The binder covers a helical surface on a gamma carbonic anhydrase family protein from Brevibacillus, where exposed isoleucines lie among charged and polar side chains. It is a nanobody, numbered here straight along the chain rather than by an antibody scheme. All structures and effects on binding below are computed, not measured.

Target sequence: MKYILADKKPTVSPTAYIAPGANIIGDVAIDEYASVWFNAVLRGDTQGIRIGRGSNVQDGTVIHVDSRYPTVIGSDVTIGHSAIVHGCTIADRVIVGMGSIIMDGAVIGEHTIIGSGTVIPAGKTYPPGVLILGSPGKVIRDLTPEEIEKIVISAQIYKDRGIQYRSDLQQIEA

Starting nanobody: DVQLQESGGGLVQAGGSLRLSCAASGSFSDFDAVGWWRQAPGKEREFVARILRSGNITLADSVKGRFTISIDSAENTLALQMNRLKPEDTAVYYCFAFLGDFYWGQGTQVTVSS

A model of the two together, with the target as the first chain:
């Protein structure tokens, strides 16, 4: 469902896929070939949310903002299941592992993998091209060429999956 | 476990052609992506080509217009057709399959003489 909140209205590209059960509220922009999956909540009330081209926001993920910080997600980003992405900036070609928490004012560099269940502290800036794990999230090492390719493949898979679900998903009548 | 076996490598003169093949212990349709990487002496392994499950094909800029990647579903083989070969194409070529992680073949040597 998409919701207008007073003067704030979602802008969703015609080529983007919004799954059933996803809720998009207020100042949320979703770019071409991006996808928002089942039971995700994107609430752009006190600041805006931007989802770049080809990015995917997987099932049960919550994206919110802070009065000081919008949430800005670049292109070809994968945000895994049940993540909390709150008032932060994520550059292009990042994987946010499932169950991760990214807090206000954090900045994640491009070509980075955040491992499942990682907690990114408020205001922390991480360089590009790294693996981040733990609570609090720490740079563990540089990514390998194979891990960088994994990021690219993941984004492409979800673009294709969004196209498939748009045409092929059918509700079974109760 | 996934096992991949490359064949078709060898020595060829510049301007020539080679066709590499990769056989898998399971069906290529079971993977999210399949393709080829290569490694020249003293260099890191580099991407050459891939096919996604959707059929979407991507080629590295250095091989566009010269290389073609395909799957033969009847024989369950992944192929790389390499035309107008250059000395800089000399490398060990690795077949890969991807499902959550990478599976690699043993590699096949391609040598392009000037």
């Amino acid at each position: 469902m998409k919701y207008i909140l007073a003067d704030k209205k979602p802008t969703v590209s015609p080529t983007a896929y919004i799954a059933p059960g996803a809720n998009i509220i207020g100042d949320v922009a979703i770019d071409e070939y991006a996808s928002v999956w089942f039971n995700a909540v994107l609430r752009g009330d006190t600041q805006g949310i931007r989802i770049g081209r080809g990015s995917n926001v997987q099932d049960g993920t919550v994206i919110h903002v802070d009065s000081r910080y919008p949430t800005v997600i670049g292109s070809d980003v994968t945000i895994g299941h049940s993540a909390i992405v709150h008032g932060c900036t994520i550059a292009d070609r990042v994987i946010v592992g499932m169950g991760s928490i990214i807090m206000d004012g954090a900045v994640i560099g491009e070509h980075t993998i955040i491992g499942s269940g990682t907690v990114i502290p408020a205001g922390k800036t991480y360089p590009p091209g790294v693996l981040i794990l733990g609570s609090p999230g720490k740079v563990i090492r540089d990514l390998t060429p194979e891990e960088i390719e994994k990021i690219v493949i993941s984004a492409q898979i979800y673009k294709d999956r969004g196209i498939q679900y748009r045409s092929d998903l059918q509700q079974i009548e109760a | 476990d996934v096992q991949l076996q490359e064949s078709g490598g060898g020595l060829v003169q510049a301007g020539g052609s080679l066709r590499l093949s990769c056989a898998a212990s399971g069906s290529f349709s079971d993977f999210d992506a399949v393709g080829w990487w290569r490694q020249a002496p003293g260099k890191e392994r580099e991407f050459v080509a891939r096919i996604l499950r959707s059929g979407n094909i991507t080629l590295a800029d250095s091989v566009k217009g010269r290389f073609t990647i395909s799957i033969d579903s009847a024989e369950n083989t992944l192929a790389l057709q390499m035309n107008r070969l250059k000395p800089e194409d000399t490398a060990v070529y690795y077949c890969f399959a991807f499902l959550g992680d990478f599976y690699w073949g043993q590699g096949t040597q391609v040598t392009v003489s000037s």

At the outset, the binder's Ala33, Phe98 and Phe102 gather around target Ile153. Framework Trp37 and Trp104 cover the end of the site formed by Pro145, Glu146 and Glu149, while Ser54 in CDR2 hydrogen-bonds to target Asp160 at the other end.

## Design 1: R50Y

R50Y presumably makes this a far better binder than the starting design. In CDR2, Arg50 forms a salt bridge with target Glu149, whereas the tyrosine lies against Ile153. Binder Ala33 leaves Ile153, but Asp32 now pairs with target Arg161, Trp37 reaches Glu146, and Asn56 hydrogen-bonds to Asp160. The gain may owe as much to this wider adjustment as to the ring itself. The edit carries forward.

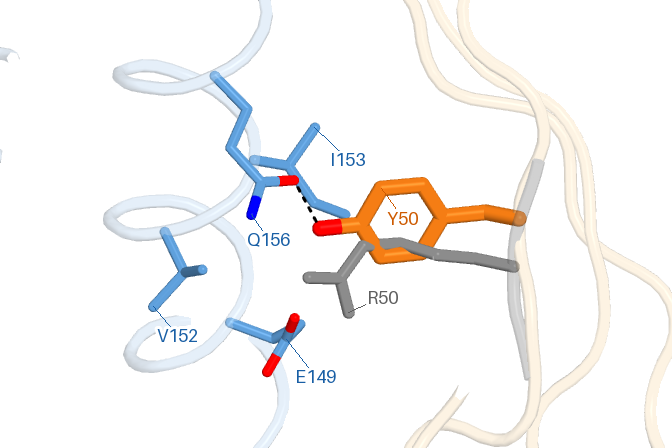
R50Y, with the old side chain gray, the new one orange, and target Glu149, Val152, Ile153 and Gln156 blue. Here and below, any dashes link polar atoms that lie close in one sampled model; the description keeps to bonds found in a majority of the models.

## Design 2: D32L

What D32L does is lower the predicted affinity. Asp32 in CDR1 rests against target Ile157 and forms a salt bridge with Arg161, while leucine only grazes both. It seems to give up the charge pair without gaining useful hydrophobic contact, so Asp32 stays.

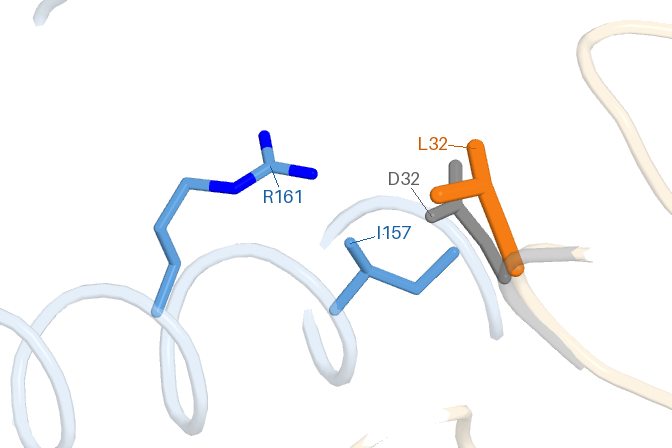
D32L beside target Ile157 and Arg161.

## Design 3: Y50M + T58N + G100D

Y50M + T58N + G100D is expected to lower affinity sharply. Met50 still meets target Ile153 and adds Gln156, which Asn58 in CDR2 just brushes. In CDR3, Gly100 has a backbone hydrogen bond to target Lys150, but Asp100 holds no lasting contact. Framework Trp37 and Phe47 also let go of target Pro145 and Glu149, respectively. No single edit can be blamed, and none is kept.

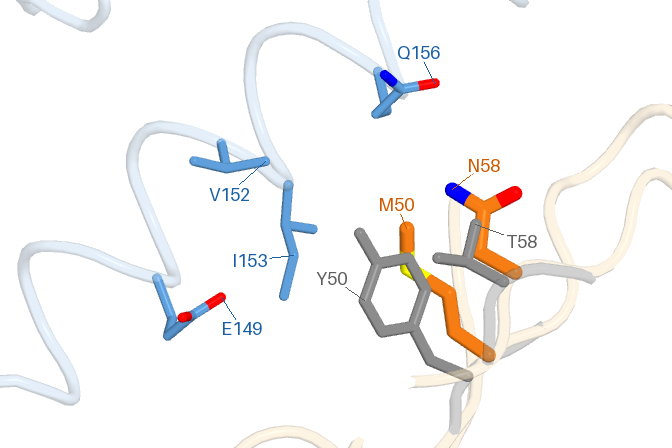
Y50M + T58N with target Glu149, Val152, Ile153 and Gln156.

## Design 4: F98N

Carrying F98N, the binder forms a modelled interaction that roughly matches that of the best design so far. Phe98 in CDR3 spans target Lys150, Ile153 and Ile157, and the smaller asparagine keeps only Ile157. The binder shifts, however, bringing Ala33 onto target Ile157, Trp37 onto Lys150 and Leu52 onto Asp160. These gains may offset the missing ring and the other contacts lost in the move. Phe98 is retained.

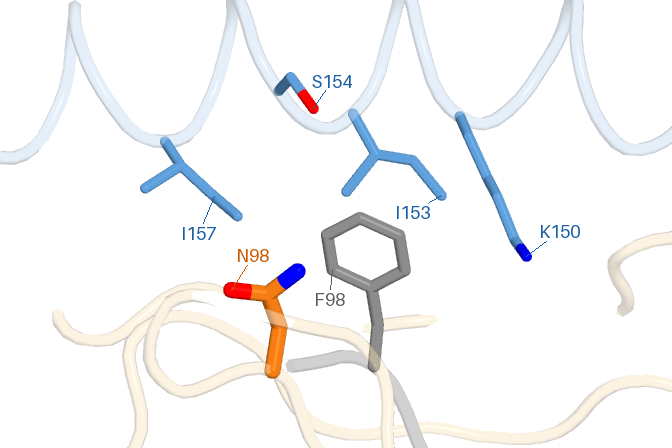
F98N among target Lys150, Ile153, Ser154 and Ile157.

## Design 5: Y50W

Checked computationally, Y50W looks like a major downgrade. Tyr50 sits against target Ile153, but with tryptophan the binder cannot be placed reliably, so there are no new contacts to interpret. The larger indole may simply not fit. Tyr50 stays.

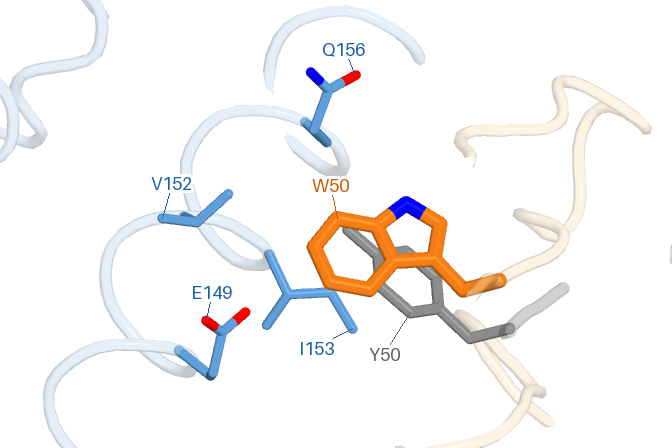
Y50W with target Glu149, Val152, Ile153 and Gln156.

## Design 6: F102Y

The predicted consequence of F102Y is stronger binding. Phe102 in CDR3 lies along target Glu146, Glu149, Lys150 and Ile153. Tyrosine stays against Glu146 and Ile153 and adds hydrogen bonds to the backbone of Glu146 and Lys150. Nearby, binder Asp101 gains a salt bridge to Lys150 and Tyr50 reaches Glu149, though Phe96 leaves Ile153. The hydroxyl plausibly gives an already well-placed ring a polar anchor. This becomes the best design so far.

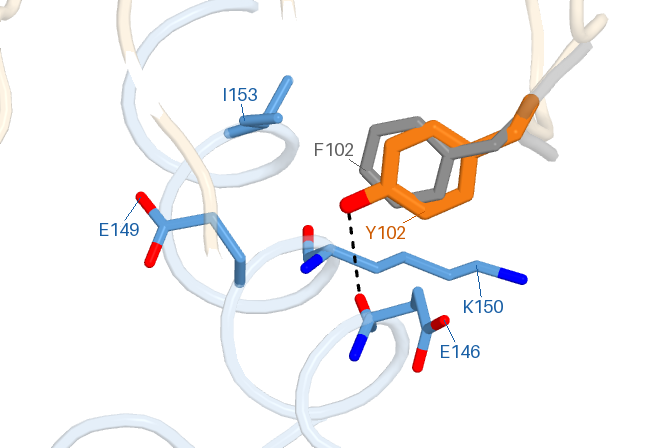
F102Y against target Glu146, Glu149, Lys150 and Ile153.

## Design 7: D32Y

D32Y presumably leaves the binder far inferior to the best design so far. It removes the aspartate that touches target Ile157 and pairs with Arg161, and no dependable bound arrangement emerges. Together with the leucine result, this suggests that a small acidic side chain suits the spot better than a bulkier neutral one. The edit is dropped.

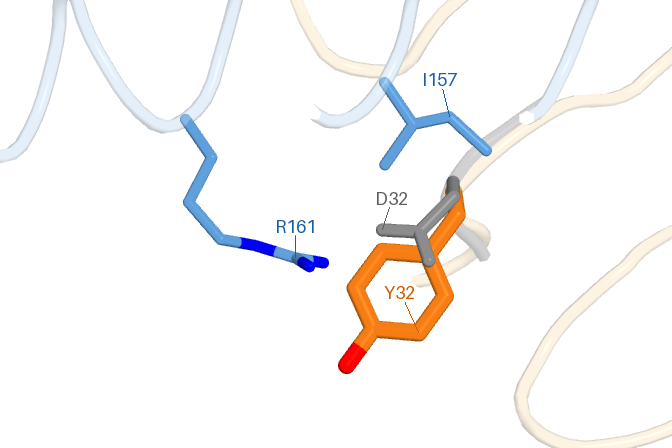
D32Y laid onto the earlier design's pose, near target Ile157 and Arg161.

## Design 8: L52Y

L52Y keeps the computed affinity about where it is. Leu52 in CDR2 contacts target Gln156, and tyrosine extends that to Ile153 and Ile157. Meanwhile binder Tyr102 loses its hydrogen bond to the Lys150 backbone, which may cancel the benefit of broader coverage. The best design so far is unchanged.

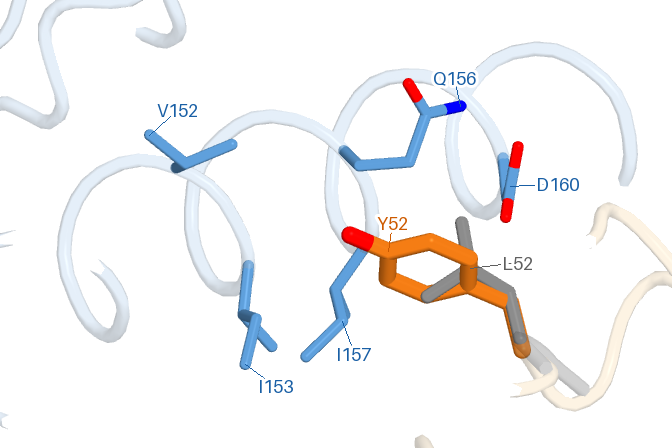
L52Y with target Ile153, Gln156, Ile157 and their neighbours.

## Design 9: Y50R + L52Y + N56V

Y50R + L52Y + N56V is expected to raise affinity. Arg50 replaces the tyrosine's hydrogen bond to target Glu149 with a salt bridge while still touching Ile153. Tyr52 covers Ile153 as well as Gln156, and Val56, like the asparagine before it, only skims the target. Binder Asp32 loses its salt bridge to Arg161, Phe98 leaves Ile157, and Tyr102 loses its bond to the Lys150 backbone.

Arginine fares far worse than tyrosine in the starting background, and L52Y alone is neutral, so these CDR2 positions may depend on their surroundings. No one edit can take the credit, and all three carry forward.

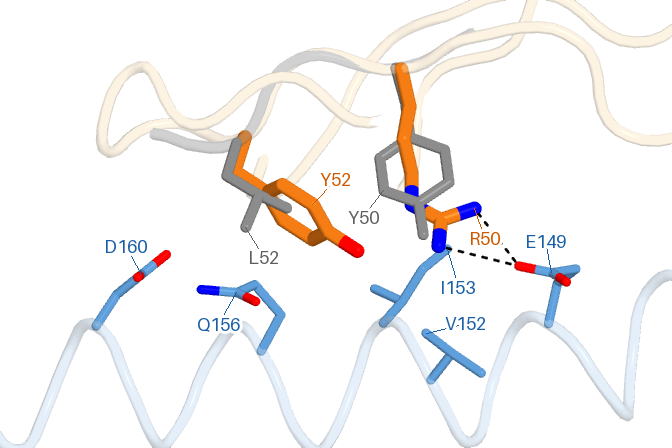
Y50R + L52Y with target Glu149, Val152, Ile153, Gln156 and Asp160.

## Design 10: Y102S

With Y102S, the modelled interaction is much weaker than that of the best design so far. Serine still hydrogen-bonds to target Glu146 but lacks the tyrosine's reach to Ile153. Framework Trp37, Glu44 and Phe47 also lose their respective contacts with target Glu146, Pro145 and Glu149. A hydroxyl without the ring is apparently not enough, and Tyr102 stays.

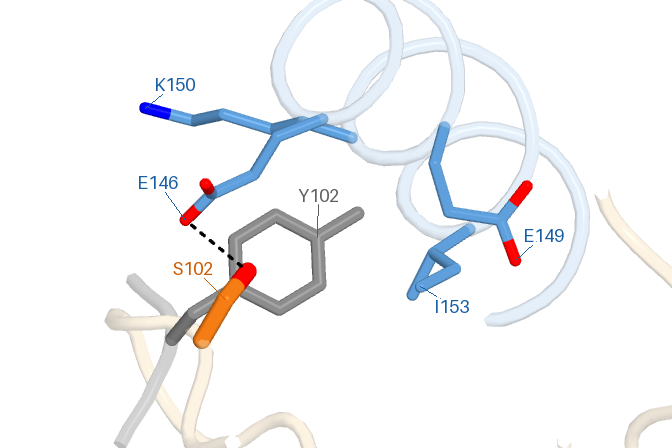
Y102S beside target Glu146, Glu149, Lys150 and Ile153.

## Design 11: Y52R

In the calculations, Y52R looks like a severe downgrade. Tyr52 lies over target Ile153 and Gln156, whereas the arginine variant finds no convincing placement. A flexible, charged side chain may be a poor cover for the isoleucine. The edit is not kept.

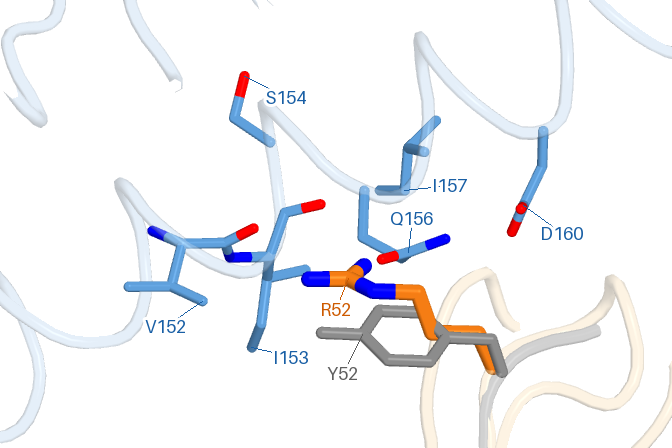
Y52R laid onto the earlier design's pose, with target residues including Ile153, Gln156, Ile157 and Asp160.

## Design 12: Y52F

Y52F results in weaker predicted binding. Phenylalanine meets the same target residues as tyrosine, Ile153 and Gln156, so the contacts do not explain the loss. The hydroxyl seems to matter even without an evident hydrogen-bond partner on the target, and Tyr52 remains.

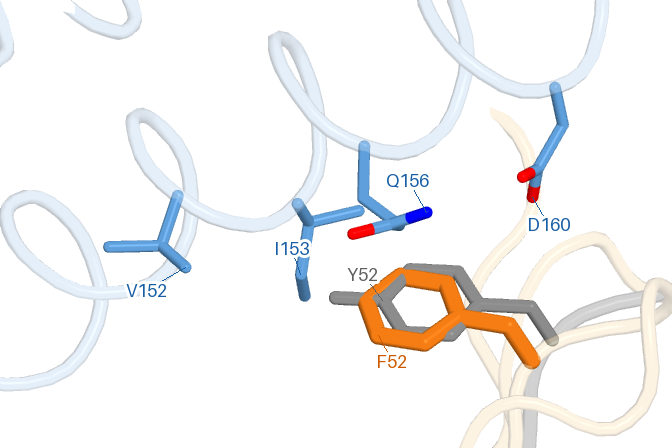
Y52F with target Val152, Ile153, Gln156 and Asp160.

## Design 13: Y52V + S54K + D101E

Y52V + S54K + D101E presumably makes a far poorer binder. The edits remove the ring over target Ile153 and Gln156, replace the serine bonded to Asp160, and lengthen a CDR3 aspartate that hardly reaches Lys150. Lysine could in principle pair with Asp160, but the complex is too uncertain to show that or to separate the edits. All three are discarded.

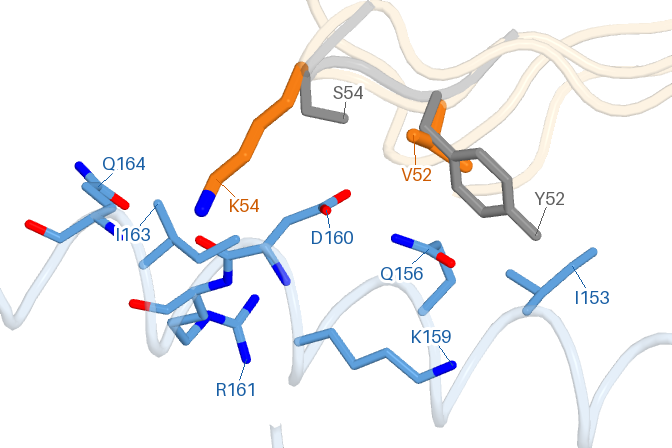
Y52V + S54K laid onto the earlier design's pose, with target residues including Ile153, Gln156, Asp160 and Arg161.

## Design 14: G100R

G100R leaves the predicted affinity essentially unchanged. Glycine and arginine alike make only glancing contact with target Lys150, so the long side chain probably stays in solvent. Gly100 is retained.

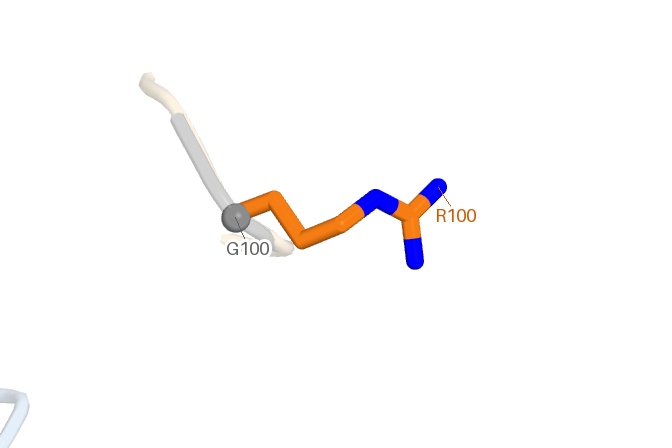
G100R, with no target residue close enough to be drawn.

## Design 15: Y102E

Y102E is expected to reduce affinity greatly. It removes the tyrosine that bonds to the backbone of target Glu146 and covers Ile153, and the binder's position becomes uncertain. Besides lacking the ring, glutamate would bring negative charge near target Glu146 and Glu149, which may repel it. Tyr102 stays.

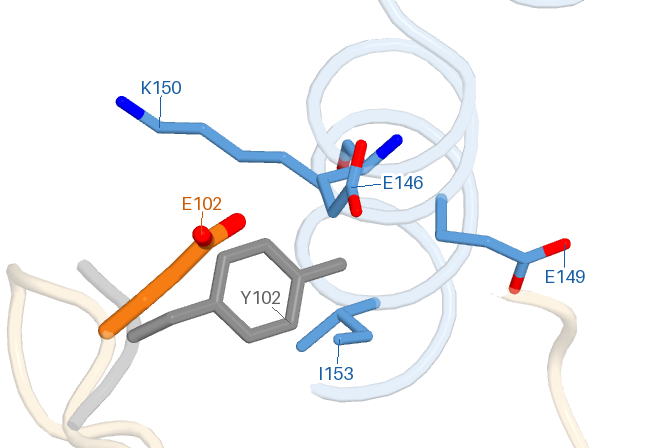
Y102E with target Glu146, Glu149, Lys150 and Ile153.

## Design 16: R50F + V56A + F98Y

Carrying R50F + V56A + F98Y, the binder forms a far weaker computed interaction than the best design so far. Phe50 cannot keep the salt bridge to target Glu149, Ala56 trims a peripheral side chain, and Tyr98 adds a hydroxyl to the ring that meets Lys150 and Ile153. Without a trustworthy bound structure or separate edits, the cause stays open. None is kept.

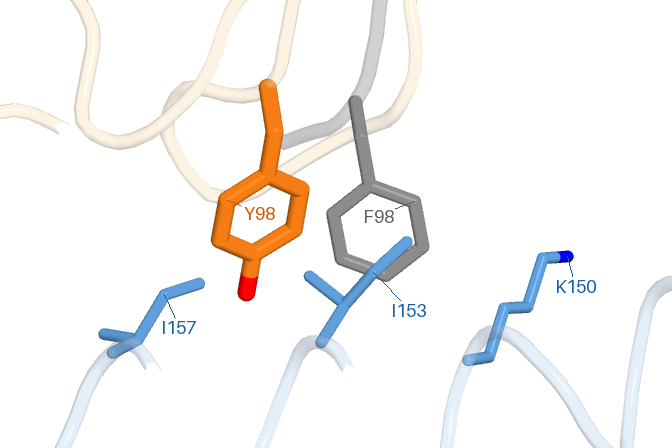
F98Y near target Lys150, Ile153 and Ile157.

## The resulting nanobody

The overall best is design 9, which is predicted to bind far better than the start. It differs from the start by L52Y + N56V + F102Y, since position 50 has returned to arginine, and its interface is modelled with confidence.

Final sequence: DVQLQESGGGLVQAGGSLRLSCAASGSFSDFDAVGWWRQAPGKEREFVARIYRSGVITLADSVKGRFTISIDSAENTLALQMNRLKPEDTAVYYCFAFLGDYYWGQGTQVTVSS

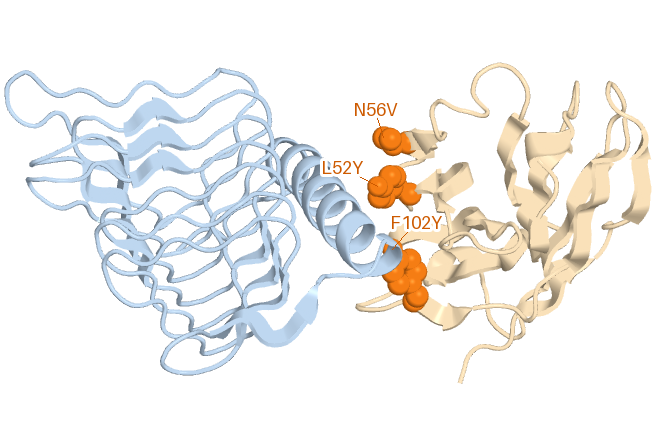
The whole final complex, with the target pale blue, the binder pale orange, and the side chains of L52Y + N56V + F102Y as orange spheres.

## What this target wants

The predictions favor a binder that surrounds target Ile153 with large side chains while satisfying the polar groups around it. The clearest case is binder Tyr102, whose ring covers Ile153 while it hydrogen-bonds to the Glu146 backbone. In the final CDR2 setting, position 52 prefers tyrosine to phenylalanine or arginine. Position 50 works with tyrosine or arginine depending on the background, with arginine supplying a salt bridge to target Glu149.

At one end of the site, framework Trp37, Glu44, Phe47 and Trp104 cover target Pro145, Glu146 and Glu149. At the other, binder Asp32 meets Ile157 and the small, polar Ser54 bonds to Asp160. The roles of the framework and Ser54 rest on contacts, since no edit isolates them. Positions 98 and 100 show some latitude, accepting asparagine and arginine, respectively, without predicted gain.

The predictions argue against serine or glutamate at 102, tryptophan at 50, arginine at 52, and leucine or tyrosine at 32. Extra hydrophobic bulk is no dependable route to stronger predicted binding here, and the favored side chains tend to combine nonpolar contact with a polar or charged tip.